Student: The target is the OCT domain of the GTPase Obg from Clostridium kluyveri. Its sequence is: KFIPEEKRFTYEIEKQGNVYVVKGSFVDRLLASINVNDANELRYFHKVLQNKGVMKQLIDMGIKDGDVVRLNDFEFDYIL

The starting binder is an antibody Fv, numbered sequentially along each chain: VH: EVTLKESGPALVKPTQTLTLTCTFSGFILLYPEEGVGWIRQPPGKALEWLANINIDDEKTYNPSLKNRLTISKDTSKNQVVLTMTNMDPVDTATYYCARIAKYHIKVWGQGTMVTVSS VL: DIQMTQSPSSLSASVGDRVTITCLASEDISKRLAWYQQKPGKAPKLLIYAADRLNSGVPSRFSGSGSGTDYTLTISSLQPEDFATYYCQQKYTNTITFGGGTKVEIK

Modelled complex:
């Protein structure tokens, strides 16, 4: 099924103290497509987040080294 | 929710090899500077770091125990395994699995007591 | 190998006291230091990371300071729930060492 480009990459970020919650259909689909225990797939995941502007938006919202990014049932640390 | 849970024998005999498994969930590690590792604490004594393994399967060990330790990761599971050879009664301790961040230990498991005794 | 010398090894204090615990690293660790609180029978809990950054959910009466080799944990007004053992920890690169601990006891 065709998915228009703007809907493929939609996300929103909510700041909750030092935790940044990222939500959106793109995040859900990306996480479902990778094995979170596989290093290469995690590197791909990280690169996609950067390429689609998630990391830039986190920076614009004031994220600091060591703050937390949460996606569905998982979280990761933001590291400079 | 981030969780780490240790499993393995509560009692081992001197000279035996200890194998501990940590099952974890709720986080992903995107950077080589972080990992999942092990820390121990003998009763009434200070904390002692044992080992860490990162996303790149790079392993670091406490230099004083390096010859006795092996850490590994099961990429098909959310598990990290610690093996410690030639156990001695002085190795009696609570063993913690932990999420290791760039500069600190972020989350600790509840710990599992291992007693080394005849 | 970086060694951490923590002092004092124990102290007695009253509720409301200002408590200071120090940690001395054998070499410059560039603020790559953390502080933990541990109560009997429980796993340690992170208080401070990067020498002076308060972990989420930790009361503001806890603060950290220092640079180079000299680091300090301060509890500005000691509360009943703060009686515990405190540890410093360095991770300058990829090895980790802890201080010997400081037991804070009720006077």
């Amino acid at each position: 099924k065709f998915i228009p480009e703007e809907k493929r990459f939609t996300y929103e970020i909510e700041k909750q103290g030092n935790v940044y919650v990222v939500k959106g259909s793109f995040v859900d689909r990306l996480l479902a497509s990778i094995n979170v225990n596989d290093a290469n797939e995690l590197r791909y995941f990280h690169k996609v987040l950067q390429n689609k502007g998630v990391m830039k938006q986190l920076i614009d919202m004031g994220i600091k080294d060591g703050d937390v990014v949460r996606l569905n049932d998982f979280e990761f640390d933001y590291i400079l | 929710e981030v969780t780490l849970k240790e499993s393995g024998p509560a009692l081992v005999k001197p000279t035996q090899t200890l194998t501990l498994t940590c099952t974890f969930s709720g986080f992903i590690l995107l950077y080589p500077e972080e990992g999942v590792g092990w820390i121990r604490q003998p009763p009434g004594k200070a904390l002692e770091w044992l080992a860490n393994i990162n996303i790149d399967d790079e392993k670091t060990y406490n230099p004083s125990l390096k010859n006795r330790l092996t850490i590994s990761k099961d990429t098909s599971k959310n598990q990290v395994v610690l093996t410690m050879t030639n156990m001695d009664p002085v190795d009696t301790a609570t063993y913690y699995c932990a999420r290791i961040a760039k500069y600190h230990i972020k989350v600790w498991g509840q710990g599992t007591m291992v007693t080394v005794s005849s | 190998d970086i060694q951490m010398t923590q002092s004092p090894s124990s102290l007695s204090a009253s509720v409301g006291d200002r408590v200071t615990i120090t940690c001395l690293a054998s070499e410059d660790i560039s603020k790559r230091l953390a502080w933990y609180q541990q109560k009997p029978g429980k796993a340690p809990k992170l208080l401070i990371y990067a020498a002076d950054r308060l972990n989420s959910g930790v009361p503001s009466r806890f603060s950290g300071s220092g640079s180079g080799t000299d680091y300090t944990l301060t509890i500005s007004s000691l509360q009943p729930e703060d009686f515990a053992t405190y540890y410093c920890q360095q991770k300058y690169t990829n090895t980790i060492t802890f201080g010997g601990g400081t037991k804070v006891e009720i006077k």

What is the site like?

Tutor: It spans a helical face around Leu42, a strand carrying Glu75, Phe76 and Asp77, and neighboring loops. All structures and changes in binding here come from computation, not measurement.

Student: Trial 1 mutates heavy-chain Ile28 to Phe, Arg99 to His and Lys102 to Phe. What happens?

Tutor: Predicted affinity falls sharply against the starting design, our reference. Ile28 sat among the target's Val36, Leu42, Phe45, Phe74 and Phe76, Arg99 paired with its Glu75 and Asp77, and Lys102 met its Ile79 and Leu80. The mutant cannot be placed reliably, so crowding and lost charge are only plausible causes.

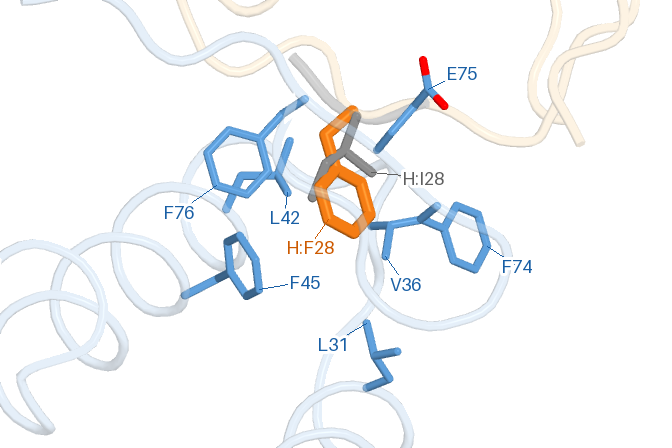
Heavy-chain Ile28 to Phe, old side chain gray and new orange, with target residues including Val36, Leu42 and Phe74 in blue. Only one of the repeated predictions is pictured each time, with dashes for its possible hydrogen bonds; the discussion ignores those that don't recur across predictions.

Student: Trial 2 takes heavy-chain Asp56 to Leu and Lys106 to Arg.

Tutor: It is predicted to bind about as well, so the reference stays. Leu56 gives up a salt bridge to target Arg43, while Arg106 keeps one to target Asp77 and adds a hydrogen bond to the Gly66 backbone. Loss and gain may cancel.

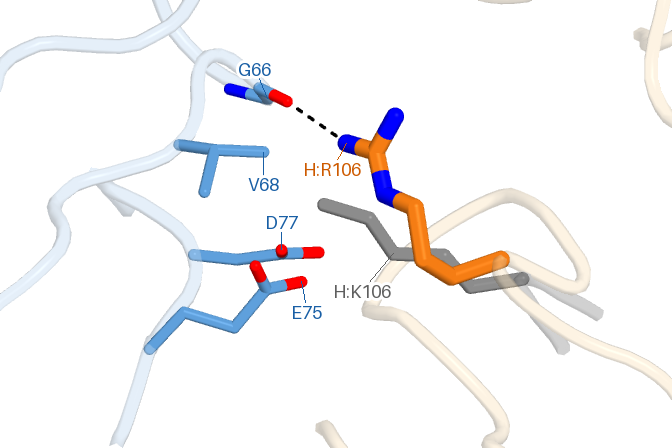
Heavy-chain Lys106 to Arg, with target Gly66, Val68, Glu75 and Asp77.

Student: What about trial 3, heavy-chain Phe27 to Arg and Lys102 to Met, with light-chain Tyr49 to Ser?

Tutor: The calculation strongly disfavors it. Phe27 rested against target Glu75, Lys102 lay on target Ile79, and Tyr49 grazed target Gly66. No trustworthy arrangement emerges for the mutant, so I cannot say which loss matters.

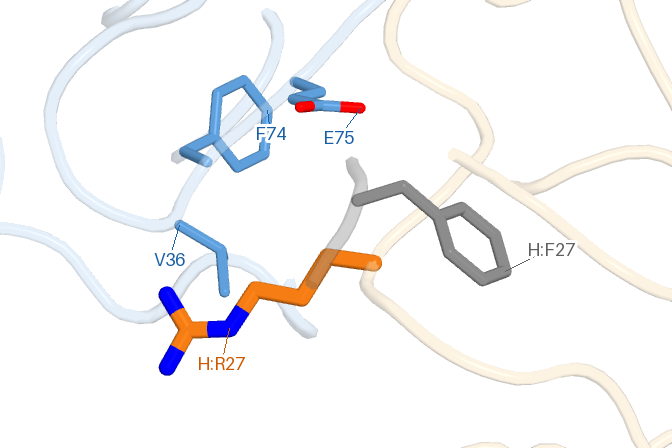
Heavy-chain Phe27 to Arg, with target Val36, Phe74 and Glu75.

Student: Trial 4 changes heavy-chain Ile28 to Arg and Lys106 to Tyr.

Tutor: By the model, it is far less likely to bind. Its new contacts are uncertain, but a charge probably suits the greasy patch around Ile28 poorly, and tyrosine cannot replace the salt bridge to target Asp77.

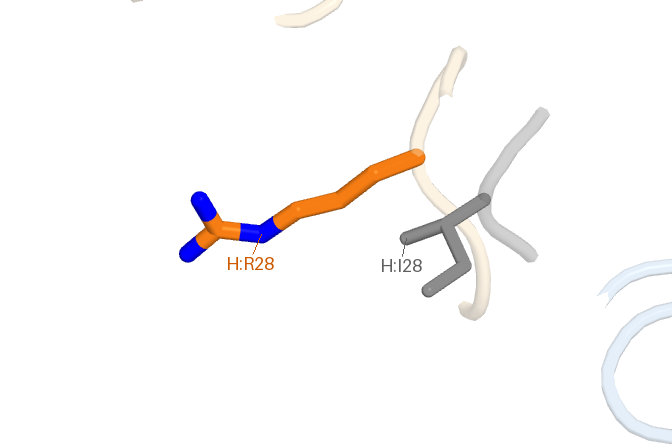
Heavy-chain Ile28 to Arg, with the old binder overlaid on the new pose.

Student: Trial 5 combines heavy-chain Glu34 to Leu and Asp56 to Leu with light-chain Asn55 to Gln.

Tutor: Predicted affinity holds roughly level, and nothing is kept. Leu34 removes a negative charge that sat close to target Asp77, but Leu56 forfeits the pairing with target Arg43, perhaps offsetting that relief. Light-chain position 55 makes no lasting contact either way.

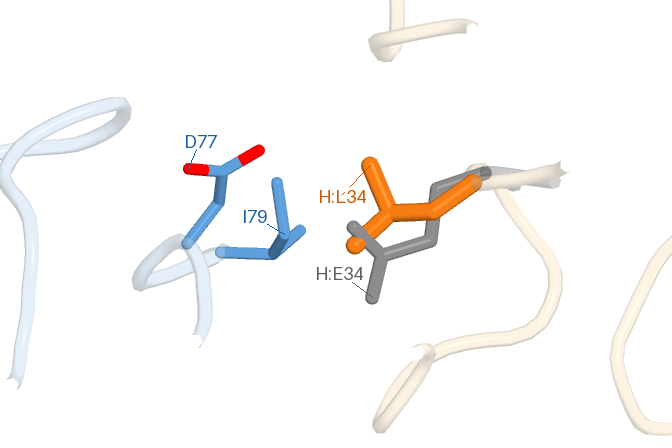
Heavy-chain Glu34 to Leu, with target Asp77 and Ile79.

Student: And trial 6, heavy-chain Ile28 to Leu and Glu34 to Pro, plus light-chain Lys31 to Asn?

Tutor: The modelled interface deteriorates badly, leaving no dependable structure. Lys31 had no stable contact, so suspicion falls on the heavy chain. Leucine branches differently from isoleucine and may fit the hydrophobic patch poorly, or proline may distort the loop near target Ile79.

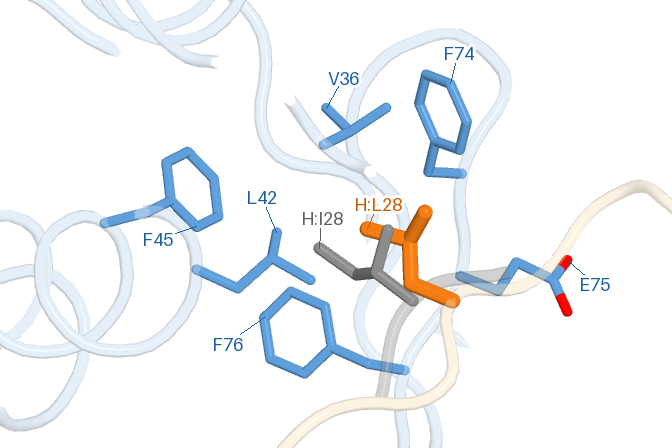
Heavy-chain Ile28 to Leu, with target Val36, Leu42, Phe45 and Phe74 through Phe76.

Student: Trial 7 has heavy-chain Lys102 to Arg, Tyr103 to His and Lys106 to Ala.

Tutor: This one is predicted to bind far worse. Arg102 gains a salt bridge to target Asp65, which His103 only brushes, as the tyrosine did. Ala106, short and uncharged, loses the bridge to target Asp77. That seems the likeliest cause, though it is not isolated.

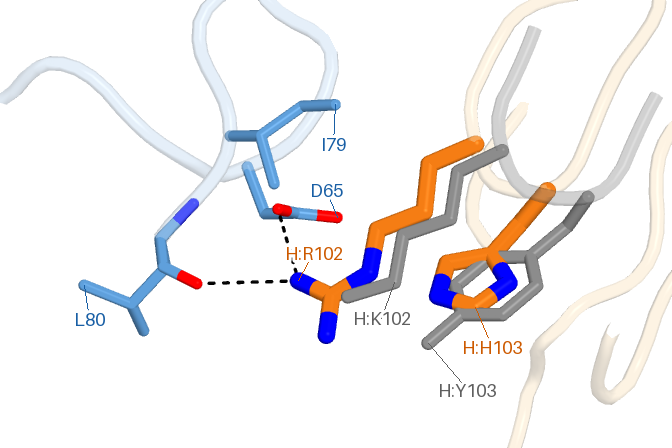
Heavy-chain Lys102 to Arg and Tyr103 to His, with target Asp65, Ile79 and Leu80.

Student: Trial 8 mutates heavy-chain Leu30 to Gln, Glu34 to Val and Ile55 to Tyr.

Tutor: It is heavily disfavored by the calculation. Leu30 nestled against the target's Leu42, His46 and Phe76, Glu34 against its Ile79, and Ile55 against its Ala39 and Leu42. The new geometry is unreliable, but polar glutamine and bulky tyrosine could both spoil close packing on the helix.

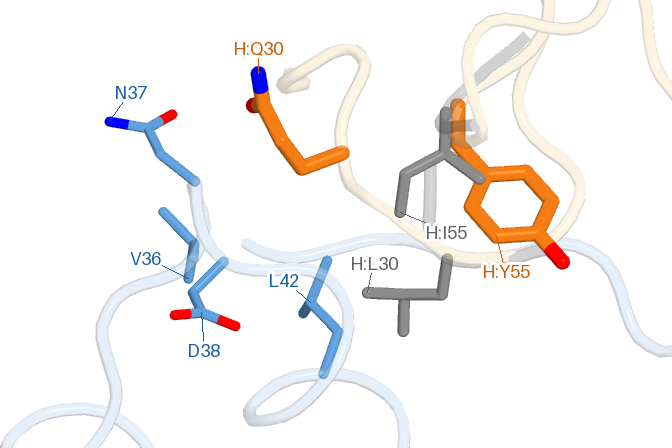
Heavy-chain Leu30 to Gln and Ile55 to Tyr, old binder overlaid on the new pose, with target Val36, Asn37, Asp38 and Leu42.

Student: How does trial 9 fare, with heavy-chain Glu34 to Ser, Asp56 to Glu and Lys106 to Arg?

Tutor: Predicted affinity rises, and this becomes the reference. Ser34 makes no lasting contact, but removes the like charge beside target Asp77. Glu56 preserves the bridge to target Arg43. Arg106 still pairs with the target's Asp77, and also leans on its Val68 and hydrogen-bonds to its Gly66 backbone. Less repulsion and extra contacts, with both bridges intact, may together explain the gain.

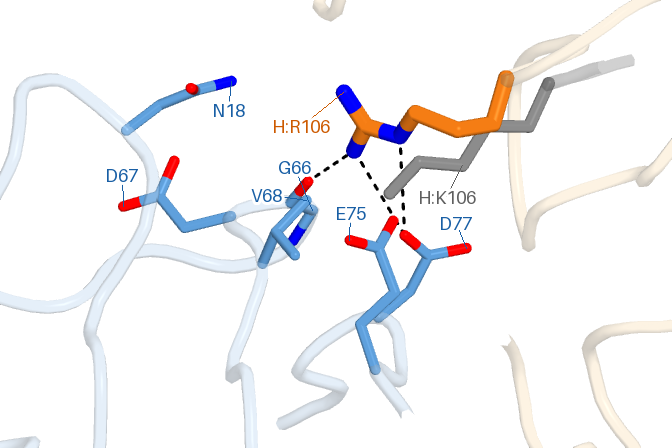
Heavy-chain Lys106 to Arg, with target residues including Gly66, Val68 and Asp77.

Student: Trial 10 changes heavy-chain Phe27 to Asn, Ile28 to Tyr and Arg99 to Phe.

Tutor: Binding becomes much less likely, by the model, and no clear placement results. Phe27 lay against target Glu75, and Arg99 bridged to both that residue and Asp77, which phenylalanine cannot do. Tyrosine may also be too large for the space Ile28 filled.

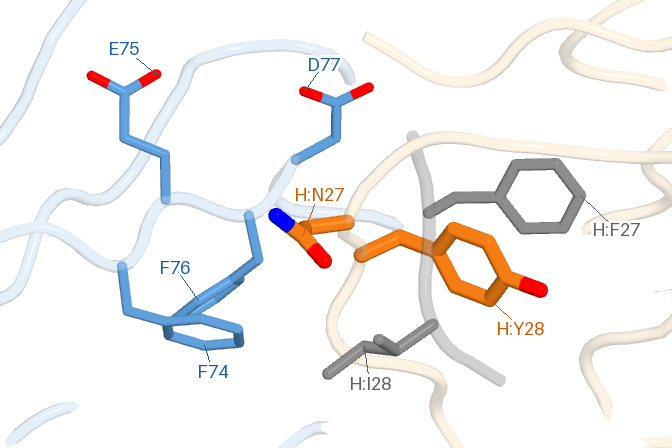
Heavy-chain Ile28 to Tyr and Phe27 to Asn, old binder overlaid on the new pose, with target Phe74 through Asp77.

Student: Trial 11 pairs heavy-chain Lys102 to Arg with light-chain Asn55 to Glu and Asn94 to Gly.

Tutor: The calculation favors it, and all three mutations enter the reference. Arg102 stays on the target's Ile79 and adds a salt bridge to its Asp65. Glu55 retains a hydrogen bond to target Asn18, and position 94 has no stable contact before or after. The new bridge is the probable contributor, which suggests Arg102 was not the trouble in trial 7.

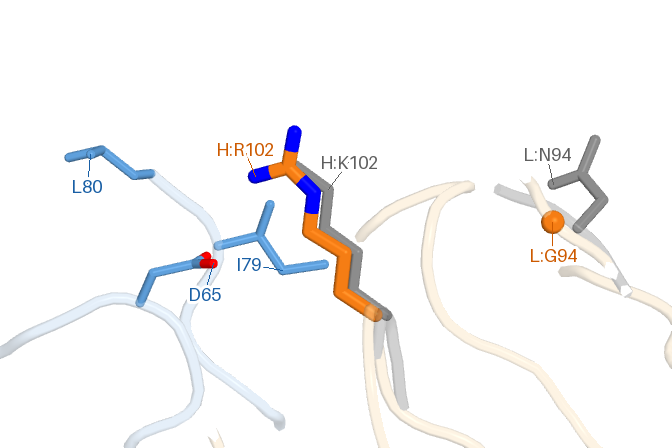
Heavy-chain Lys102 to Arg and light-chain Asn94 to Gly, with target Asp65, Ile79 and Leu80.

Student: What of trial 12, heavy-chain Glu56 to Leu and Tyr103 to Thr, with light-chain Glu55 to Asp?

Tutor: Predicted affinity is essentially unchanged, so the reference stands. Leu56 drops the bridge to target Arg43, and Thr103 loses a faint touch on target Asp65. Asp55 keeps its hydrogen bond to target Asn18, which light-chain Ser56 now also engages, possibly compensating.

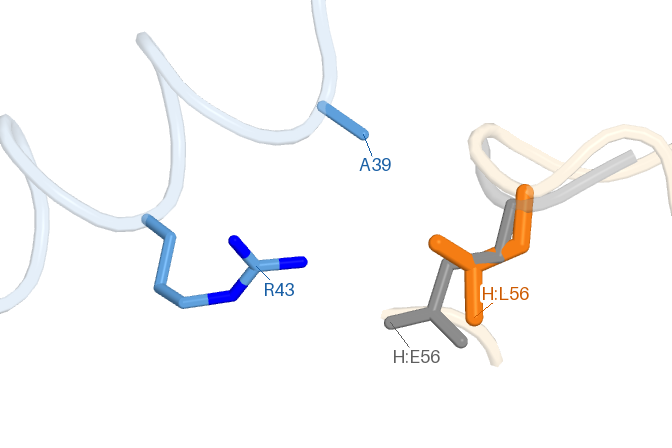
Heavy-chain Glu56 to Leu, with target Ala39 and Arg43.

Student: Trial 13 takes heavy-chain Ala101 to Gly and Arg106 to Ala.

Tutor: The modelled interface deteriorates greatly. Both positions contacted target Asp77 and now scarcely reach it, and Ala106 also lets go of target Gly66 and Val68. Glycine may loosen the loop, but the echo of trial 7 points to the missing long, positive side chain at 106.

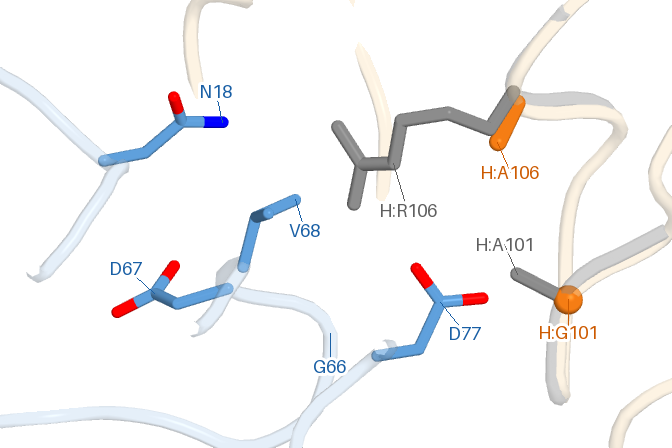
Heavy-chain Arg106 to Ala and Ala101 to Gly, with target residues including Gly66, Val68 and Asp77.

Student: Trial 14 mutates heavy-chain His104 to Phe and light-chain Thr93 to Gly.

Tutor: It is predicted to bind slightly better and becomes the reference. His104 only skimmed target Gly66, whereas Phe104 lies against it. Glycine leaves its backbone exposed to a flat ring, which may explain the small gain. Position 93 has no lasting contact in either form.

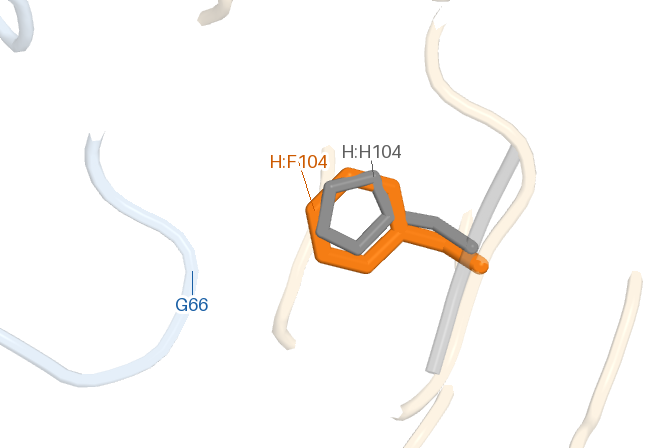
Heavy-chain His104 to Phe, with target Gly66.

Student: Which design is best overall?

Tutor: That one, which is predicted to bind far better than the start: VH: EVTLKESGPALVKPTQTLTLTCTFSGFILLYPESGVGWIRQPPGKALEWLANINIEDEKTYNPSLKNRLTISKDTSKNQVVLTMTNMDPVDTATYYCARIARYFIRVWGQGTMVTVSS VL: DIQMTQSPSSLSASVGDRVTITCLASEDISKRLAWYQQKPGKAPKLLIYAADRLESGVPSRFSGSGSGTDYTLTISSLQPEDFATYYCQQKYGGTITFGGGTKVEIK

It carries heavy-chain Ser34, Glu56, Arg102, Phe104 and Arg106, and light-chain Glu55, Gly93 and Gly94.

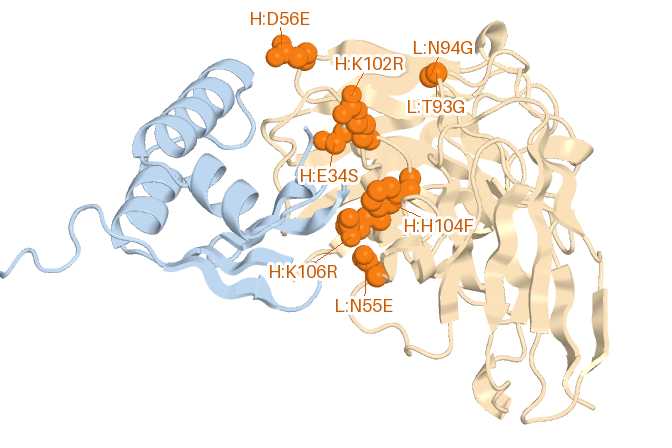
The final complex, target pale blue and binder pale orange, with side chains that differ from the start as orange spheres.

Student: So what does this target want from a binder?

Tutor: The predictions favor long, positive side chains facing its acids: heavy-chain Arg99 at target Glu75 and Asp77, Arg106 at target Asp77, and Arg102 at target Asp65. Light-chain Arg53, never varied, likewise pairs with target Asp67.

They also favor keeping aliphatic heavy-chain Ile28, Leu30 and Ile55 on the hydrophobic surface between helix and strand, while the backbone of heavy-chain Gly26 and Ile28 hydrogen-bonds to that of target Glu75. A small neutral residue at heavy-chain 34 and phenylalanine at 104 appear helpful. An acid at heavy-chain 56 complements target Arg43, though designs with leucine there hold level.

They argue against alanine at heavy-chain 106, removing the charge at 99, or replacing Ile28. Mutations always came in groups, so each of these preferences remains an inference.